The target is a HicB-like antitoxin domain-containing protein from the Parcubacteria group. The starting binder is a nanobody, and both chains are numbered sequentially from their first residue.

Target sequence: MNKKSQKILSYNAIFTPNEQKGFNVSFPDFPGCVTFGNSFEDAKRYAREALELWIEELNQNKVFFFK
Starting binder (the first parent): QVQLVESGGGLVQAGGSLRLSCAASGRTSFIFAMGWFRQAQGKEREFVATIILRGDSTYYTNSVKGRFTISRDDATNTVYLQMNSLKPEDTAIYYCAALVFGMPDSYSNPDDYRYWGQGTQVTVSS

Structure prediction before any mutation:
């Protein structure tokens, strides 16, 4: 098993090998924030981008609920 | 954070062709796939075609294989659906949709698509 764990923007990310010789990426603290890359380096880059979008959408939802 | 705008729908006779366009704007770097779904009157929205932008994989529902071709233009963040040999049963509202979270094998489930366009009507007369 070639799973990897690494921090991205201070959150744990789990990298699971995929059939494209890259990794699927999930964030345990953010269910549904998942992505993938066709290499480890692509998976890391895309995971950061996905997490940034996820956090931005959470902040927009919090602002909406306060109004 | 992403807007999708469809165009190219209309009225066409059976056997004819149409090309649909979907232009994405906003934070488009997060999109890993763009696809087309359609909804005929009285039916559920169904998968038509998807292109995976991290690579060159394309997927089609069986009833459109060989007739429809999905393609992309990365310079304009636009995805196209070339629809040839149109049939009356292709009549529907066609929706563009974008995947930003998920795996590439989620392409056929509309619940996995985060962003949707407003739809464009395609009507194929007999």
């Amino acid at each position: 098993m070639n799973k990897k764990s690494q921090k991205i923007l201070s959150y744990n990310a789990i990298f699971t090998p995929n059939e494209q010789k890259g990794f699927n990426v999930s964030f345990p603290d953010f269910p549904g924030c998942v992505t993938f890359g066709n290499s480890f380096e692509d998976a890391k880059r895309y995971a950061r981008e996905a997490l940034e979008l996820w956090i931005e959408e959470l902040n927009q939802n919090k602002v909406f609920f306060f109004k | 954070q992403v807007q999708l705008v469809e165009s190219g729908g209309g009225l066409v006779q059976a056997g004819g062709s149409l090309r649909l366009s979907c232009a994405a704007s906003g934070r488009t770097s997060f999109i890993f796939a763009m696809g087309w779904f359609r909804q005929a009157q009285g039916k559920e929205r169904e998968f038509v075609a998807t292109i995976i932008l991290r690579g060159d994989s394309t997927y089609y529902t069986n009833s459109v294989k060989g007739r429809f071709t999905i393609s992309r233009d990365d310079a304009t963040n636009t995805v196209y659906l070339q629809m040839n040999s149109l049939k009356p049963e292709d009549t529907a509202i066609y929706y563009c949709a974008a995947l930003v979270f998920g795996m590439p094998d989620s392409y056929s489930n509309p619940d996995d698509y985060r962003y949707w366009g407003q739809g464009t009507q395609v009507t194929v007369s007999s």

Every structure, contact and binding outcome below was computed by a structure prediction model and its scoring of the interface; none was measured.

## Step 1: M103G + S106G

Both changes fell in CDR3 of the binder. Met103 packed against the target's Asn24, while Ser106 had no steady target contact. Predicted binding was unchanged, and the parent was kept. Gly103 only grazed the target's Phe36, and Gly106 still touched nothing consistently. The packing of Met103 on Asn24 probably contributed little, since glycine has no side chain to replace it.

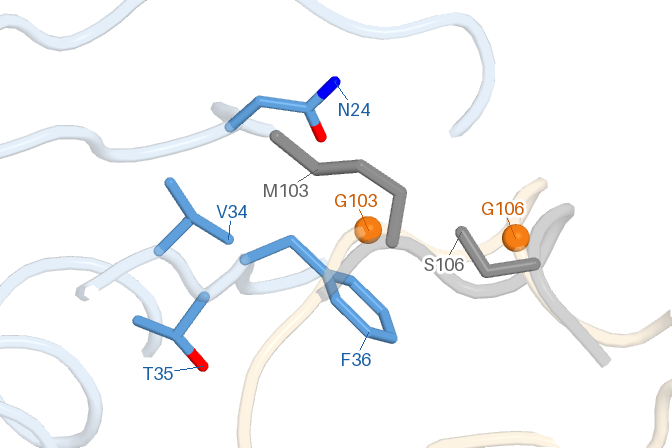
Close-up of M103G + S106G, with old side chains gray, new ones orange and the target's Asn24, Val34, Thr35 and Phe36 blue. The close-ups each come from a single predicted structure, whose polar contacts are dashed; the text goes by what most predictions agree on, which may be fewer bonds.

## Step 2: R54S

Arg54, in CDR2, was one of the most connected residues on the binder. Its side chain hydrogen-bonded to the target's Thr35 and to the backbone of Phe36, and packed on Phe36 and Tyr46. Its own backbone also hydrogen-bonded to Asn38. The change to serine was predicted to weaken binding greatly, so the parent stayed. The model gave no reliable placement for Ser54. Serine is polar but short and uncharged, so it probably could not stand in for the long arginine.

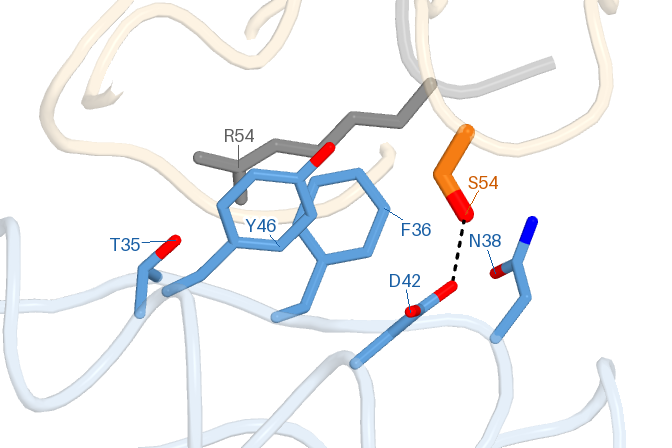
Close-up of R54S with the target's Thr35, Phe36, Asn38, Asp42 and Tyr46.

## Step 3: P104T

Pro104, in CDR3, packed on the target's Phe36. Threonine is of similar size but carries a hydroxyl group and lacks proline's ring. The variant ranked far lower than the parent, which was retained. No dependable pose was found for Thr104. Losing proline's rigidity may have disturbed the loop, although the contacts alone cannot show this.

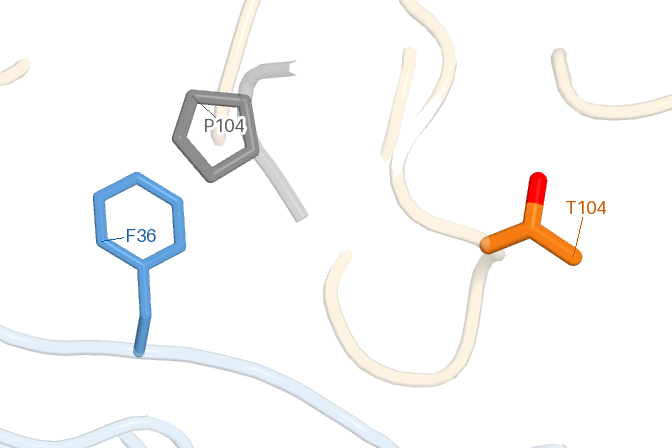
Close-up of P104T, the variant laid onto the parent's pose, with the target's Phe36.

## Step 4: I52L

Ile52, in CDR2, made only marginal contact with the target's Phe36. Leucine has the same size and the same greasy character. The predicted effect was neutral, and the parent carried on. Leu52 had no steady contact with the target. A near-identical side chain at the edge of the interface would be expected to matter little.

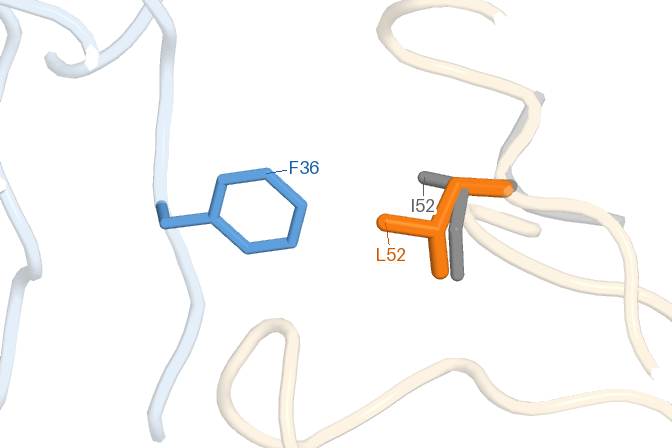
Close-up of I52L with the target's Phe36.

## Step 5: R54Y

This step returned to Arg54 and its contacts with the target's Thr35, Phe36, Asn38 and Tyr46. Tyrosine is large, aromatic and able to hydrogen-bond, but it is uncharged. By the score it was greatly inferior, and the parent was unchanged. Tyr54 could not be placed with confidence. Bulk and a hydroxyl group were apparently not enough to replace arginine here.

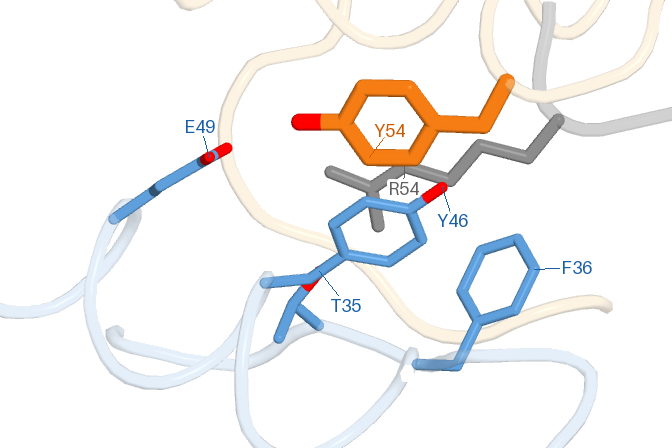
Close-up of R54Y with the target's Thr35, Phe36, Tyr46 and Glu49.

## Step 6: R54V

The same arginine was next changed to valine, a small side chain that can pack but cannot hydrogen-bond. Predicted binding was sharply reduced, leaving the parent in place. Val54 had no trustworthy position in the model. The likely reason is that valine offers nothing to replace the polar contacts with Thr35 and the Phe36 backbone.

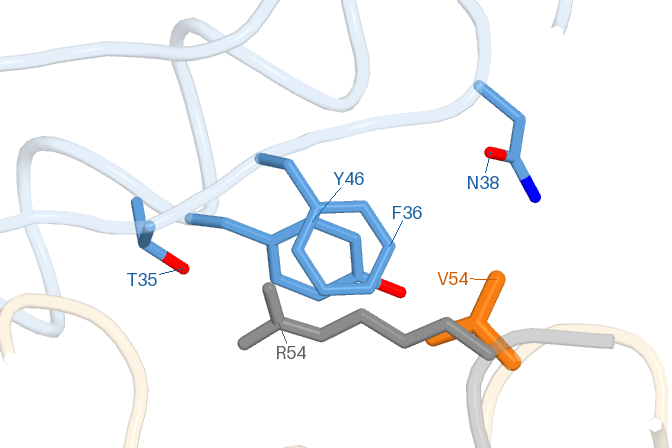
Close-up of R54V, the variant laid onto the parent's pose, with the target's Thr35, Phe36, Asn38 and Tyr46.

## Step 7: G102N

Gly102, in CDR3, met the target through its backbone alone, in a backbone-to-backbone hydrogen bond with Val34. Asparagine keeps a backbone but adds a polar side chain. The predicted effect was strongly negative, and the parent was kept. The model was unsure where Asn102 should sit. A side chain of any size may be hard to fit where the backbone runs so close to the target.

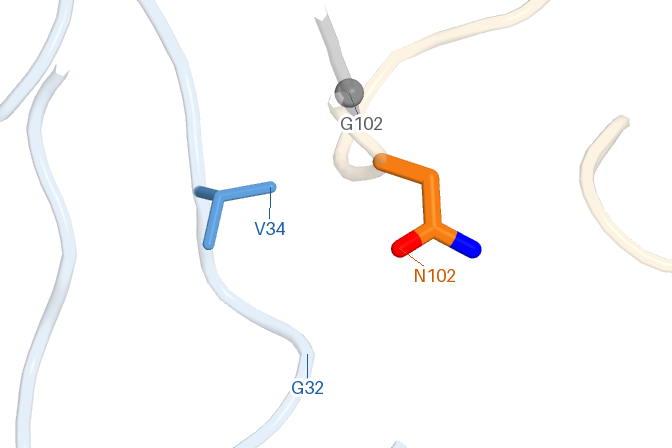
Close-up of G102N with the target's Gly32 and Val34.

## Step 8: F32Y + F101P

Two aromatic residues changed together. Phe32, in CDR1, packed on the target's Phe36. Phe101, in CDR3, packed on Cys33, Ala50, Leu53 and Trp54. The pair ranked far below the parent, which remained the reference. Neither new residue had a confident placement. Proline is smaller than phenylalanine and not aromatic, so it would be expected to fill the space at 101 poorly, but this step cannot divide the loss between the two changes.

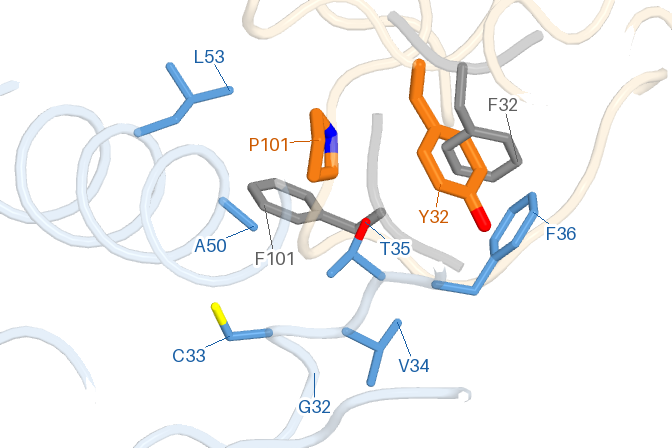
Close-up of F32Y + F101P with the target's Gly32, Cys33, Val34, Thr35, Phe36, Ala50 and Leu53.

## Step 9: R114Y

Arg114, in CDR3, formed a salt bridge with the target's Glu57. Tyrosine gives up the charge. Predicted binding held level, and the parent stayed. Tyr114 hydrogen-bonded to Glu57 and packed against it, while the binder's Met103 also gained packing on the target's Val34. A hydrogen bond plus packing may have made up for the lost salt bridge.

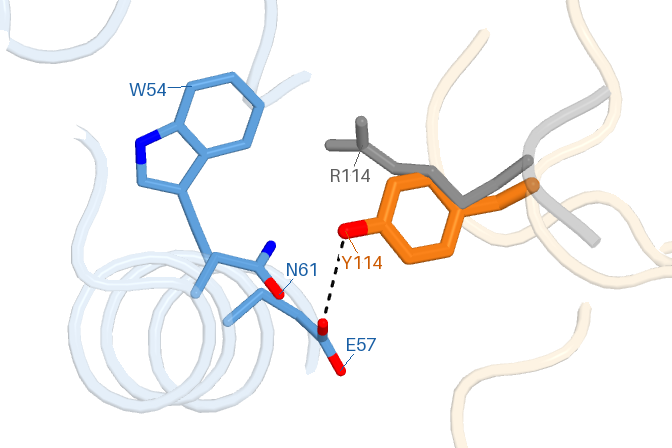
Close-up of R114Y with the target's Trp54, Glu57 and Asn61.

## Step 10: F30Y + G102E

Phe30, in CDR1, packed on the target's Glu49 and Leu53. Gly102 supplied the backbone hydrogen bond to Val34. The combination was predicted to weaken binding severely, so the parent was not replaced. Both new residues lacked a confident pose. Because G102N alone had already been very costly, a larger, charged residue at 102 is a plausible cause, yet the part played by F30Y remains unknown.

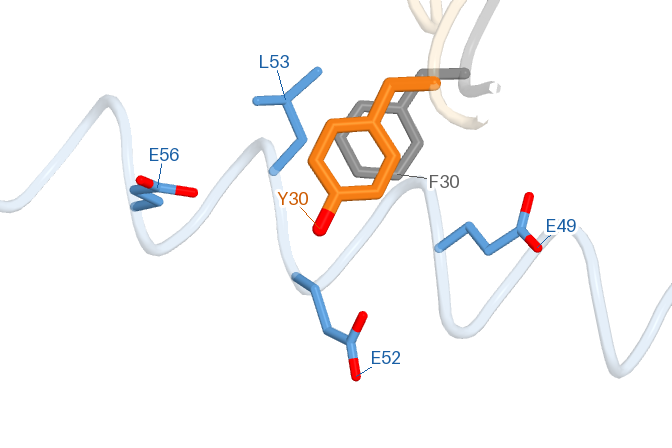
Close-up of F30Y with the target's Glu49, Glu52, Leu53 and Glu56.

## Step 11: F101L + G102E

Here Phe101, with its packing on the target's Cys33, Ala50, Leu53 and Trp54, changed alongside its neighbor Gly102. Leucine is greasy but not aromatic. The double change was much inferior by the score, and the parent held. The model settled on no clear position for either residue. The glutamate at 102 is again a plausible contributor, so the result says little about leucine at 101 by itself.

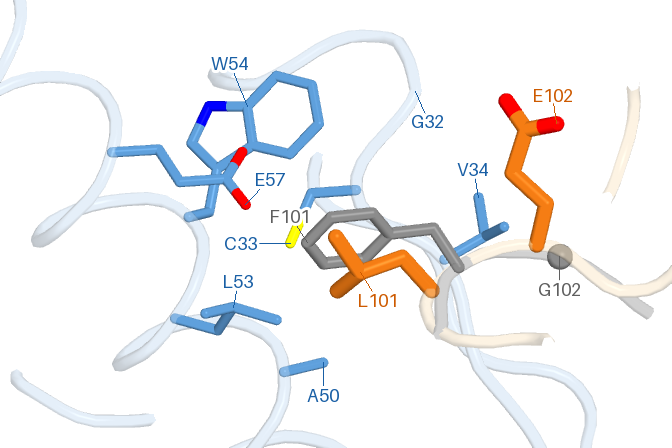
Close-up of F101L + G102E with the target's Gly32, Cys33, Val34, Ala50, Leu53, Trp54 and Glu57.

## Step 12: F101W

Phe101 was now changed alone, to tryptophan, which is larger, still aromatic, and able to hydrogen-bond. Predicted binding was clearly improved, and this variant became the new parent. Trp101 kept all four of phenylalanine's packing partners, added Glu57, and its side chain hydrogen-bonded to the backbone of the target's Ala50. Met103 also packed on Val34 and Thr35. The larger aromatic surface and the extra hydrogen bond probably account for the gain.

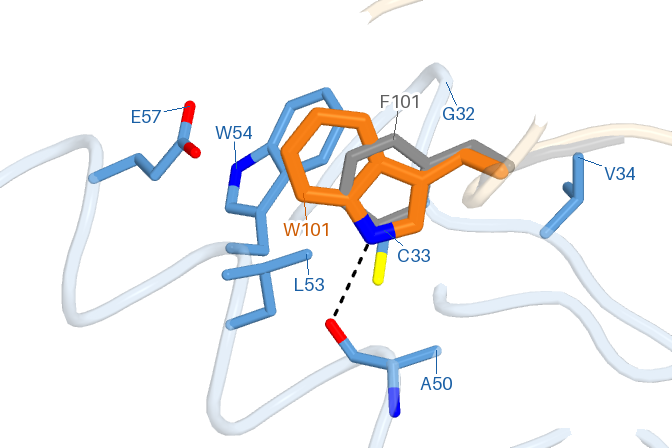
Close-up of F101W with the target's Gly32, Cys33, Val34, Ala50, Leu53, Trp54 and Glu57.

## Step 13: L99R + M103I

Leu99, in CDR3, had no steady contact with the target. Met103 in the new parent packed on Asn24, Val34 and Thr35. The pair ranked plainly higher, and it was carried forward as the parent. Arg99 still had no steady target contact, while Ile103 packed on Asn24 and Phe36. These contacts do not explain the improvement, and the two changes were never separated.

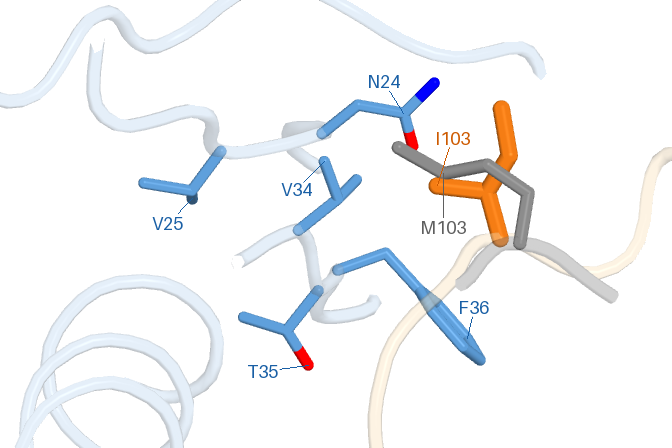
Close-up of M103I with the target's Asn24, Val25, Val34, Thr35 and Phe36.

## Step 14: F30Y + R54I

Phe30 still packed on the target's Glu49 and Leu53, and Arg54 still held Thr35, the Phe36 backbone, and the rings of Phe36 and Tyr46. Isoleucine is greasy and uncharged. Predicted binding fell steeply, and the parent was retained. Neither residue could be placed reliably. The loss of arginine is the likelier cause, given the other replacements at 54, but F30Y was again not tested alone.

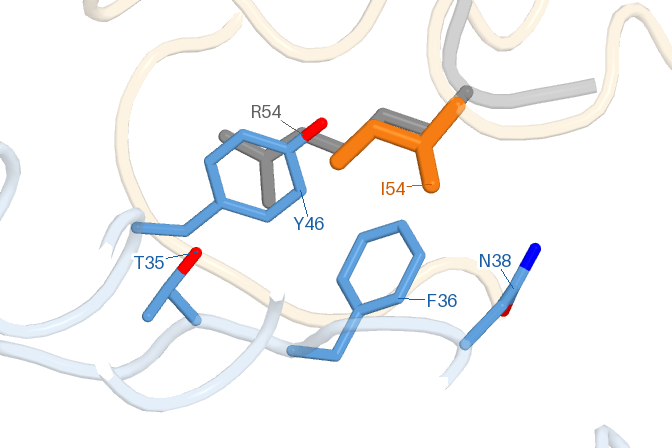
Close-up of R54I with the target's Thr35, Phe36, Asn38 and Tyr46.

## Step 15: F32Q

Phe32 packed on the target's Phe36. Glutamine is polar and not aromatic. The score barely separated variant from parent, so the parent continued. Gln32 still packed on Phe36 and added a hydrogen bond to Thr35, while Ile103 exchanged its packing on Phe36 for packing on Val34. The new hydrogen bond may have offset the lost aromatic surface.

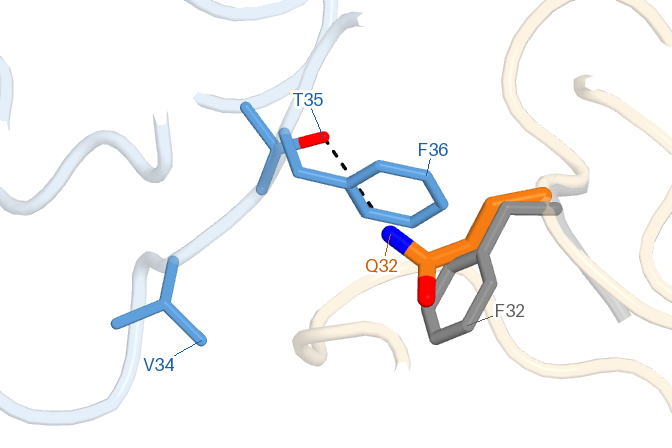
Close-up of F32Q with the target's Val34, Thr35 and Phe36.

## Step 16: I103V

Ile103 packed on the target's Asn24 and Phe36. Valine is slightly smaller and equally greasy. The predicted effect was negligible, and the parent stayed. Val103 packed on the same two residues, which fits so mild a change in size.

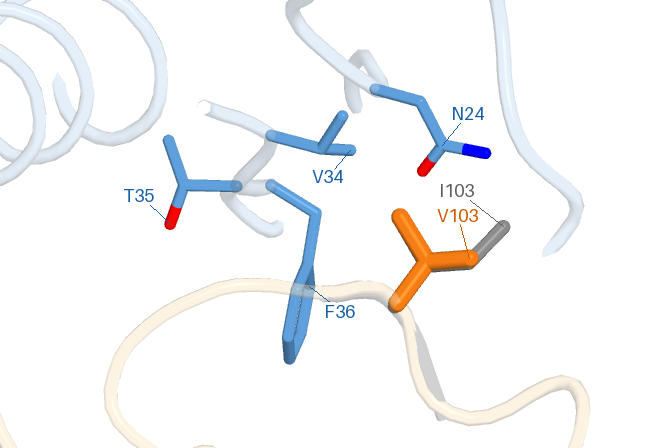
Close-up of I103V with the target's Asn24, Val34, Thr35 and Phe36.

## Step 17: F30A

Phe30, packed on the target's Glu49 and Leu53, was cut back to alanine. The change was predicted to strengthen binding clearly, and the variant became the parent. Ala30 kept only the contact with Glu49. Elsewhere, Arg27 of the binder gained packing and a salt bridge with the target's Glu52, and the backbone of Gln1 hydrogen-bonded to Glu56. The smaller side chain may have left more room for these contacts with acidic residues.

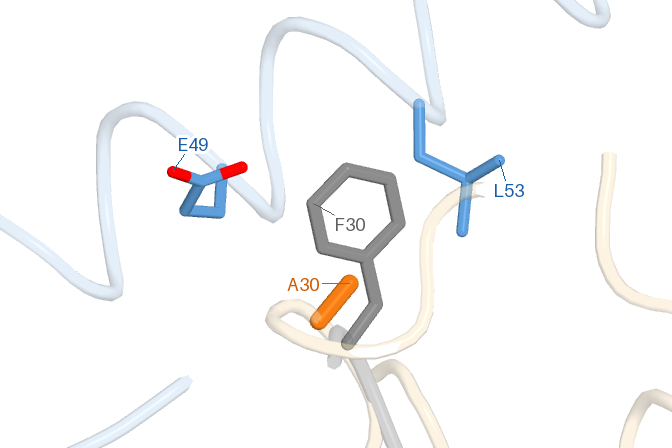
Close-up of F30A with the target's Glu49 and Leu53.

## What this target wants from a binder

The last parent was the best design overall. It carries F30A, L99R, F101W and M103I, and ranked far above the starting binder by prediction.

Final binder: QVQLVESGGGLVQAGGSLRLSCAASGRTSAIFAMGWFRQAQGKEREFVATIILRGDSTYYTNSVKGRFTISRDDATNTVYLQMNSLKPEDTAIYYCAARVWGIPDSYSNPDDYRYWGQGTQVTVSS

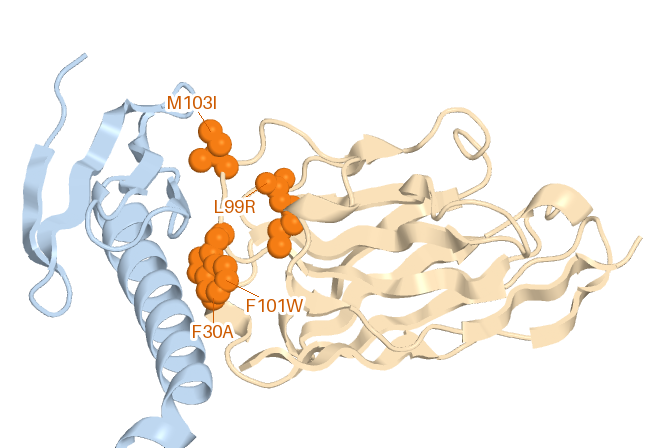
The whole final complex, target pale blue and binder pale orange, with the side chains that differ from the start as orange spheres.

The predictions favor three anchors. Position 54 wants arginine, which reaches the target's Thr35, Phe36 and Tyr46; serine, tyrosine and valine each failed there in the model, as did isoleucine alongside F30Y. Position 102 wants glycine, whose backbone pairs with Val34; asparagine alone was very costly, and glutamate appeared only in poor combinations. Position 101 wants a large aromatic, with tryptophan ahead of phenylalanine against Cys33, Ala50, Leu53 and Trp54. Proline and leucine did badly there, but never alone.

Proline at 104 is also worth keeping against Phe36, though only threonine was tried in its place.

The target's helix offers several glutamates. Arg27 and Arg114 meet them with positive charge, though tyrosine served equally well at 114. A small residue at 30 is favored over phenylalanine, while tyrosine there remains unresolved.

Other positions are more forgiving. Position 32 accepted glutamine, and 52 accepted leucine. Position 103 tolerated glycine in the first parent and valine later; whether isoleucine there or arginine at 99 brought the gain is open. Above all, the predictions advise against trading away Arg54 or adding a side chain at 102.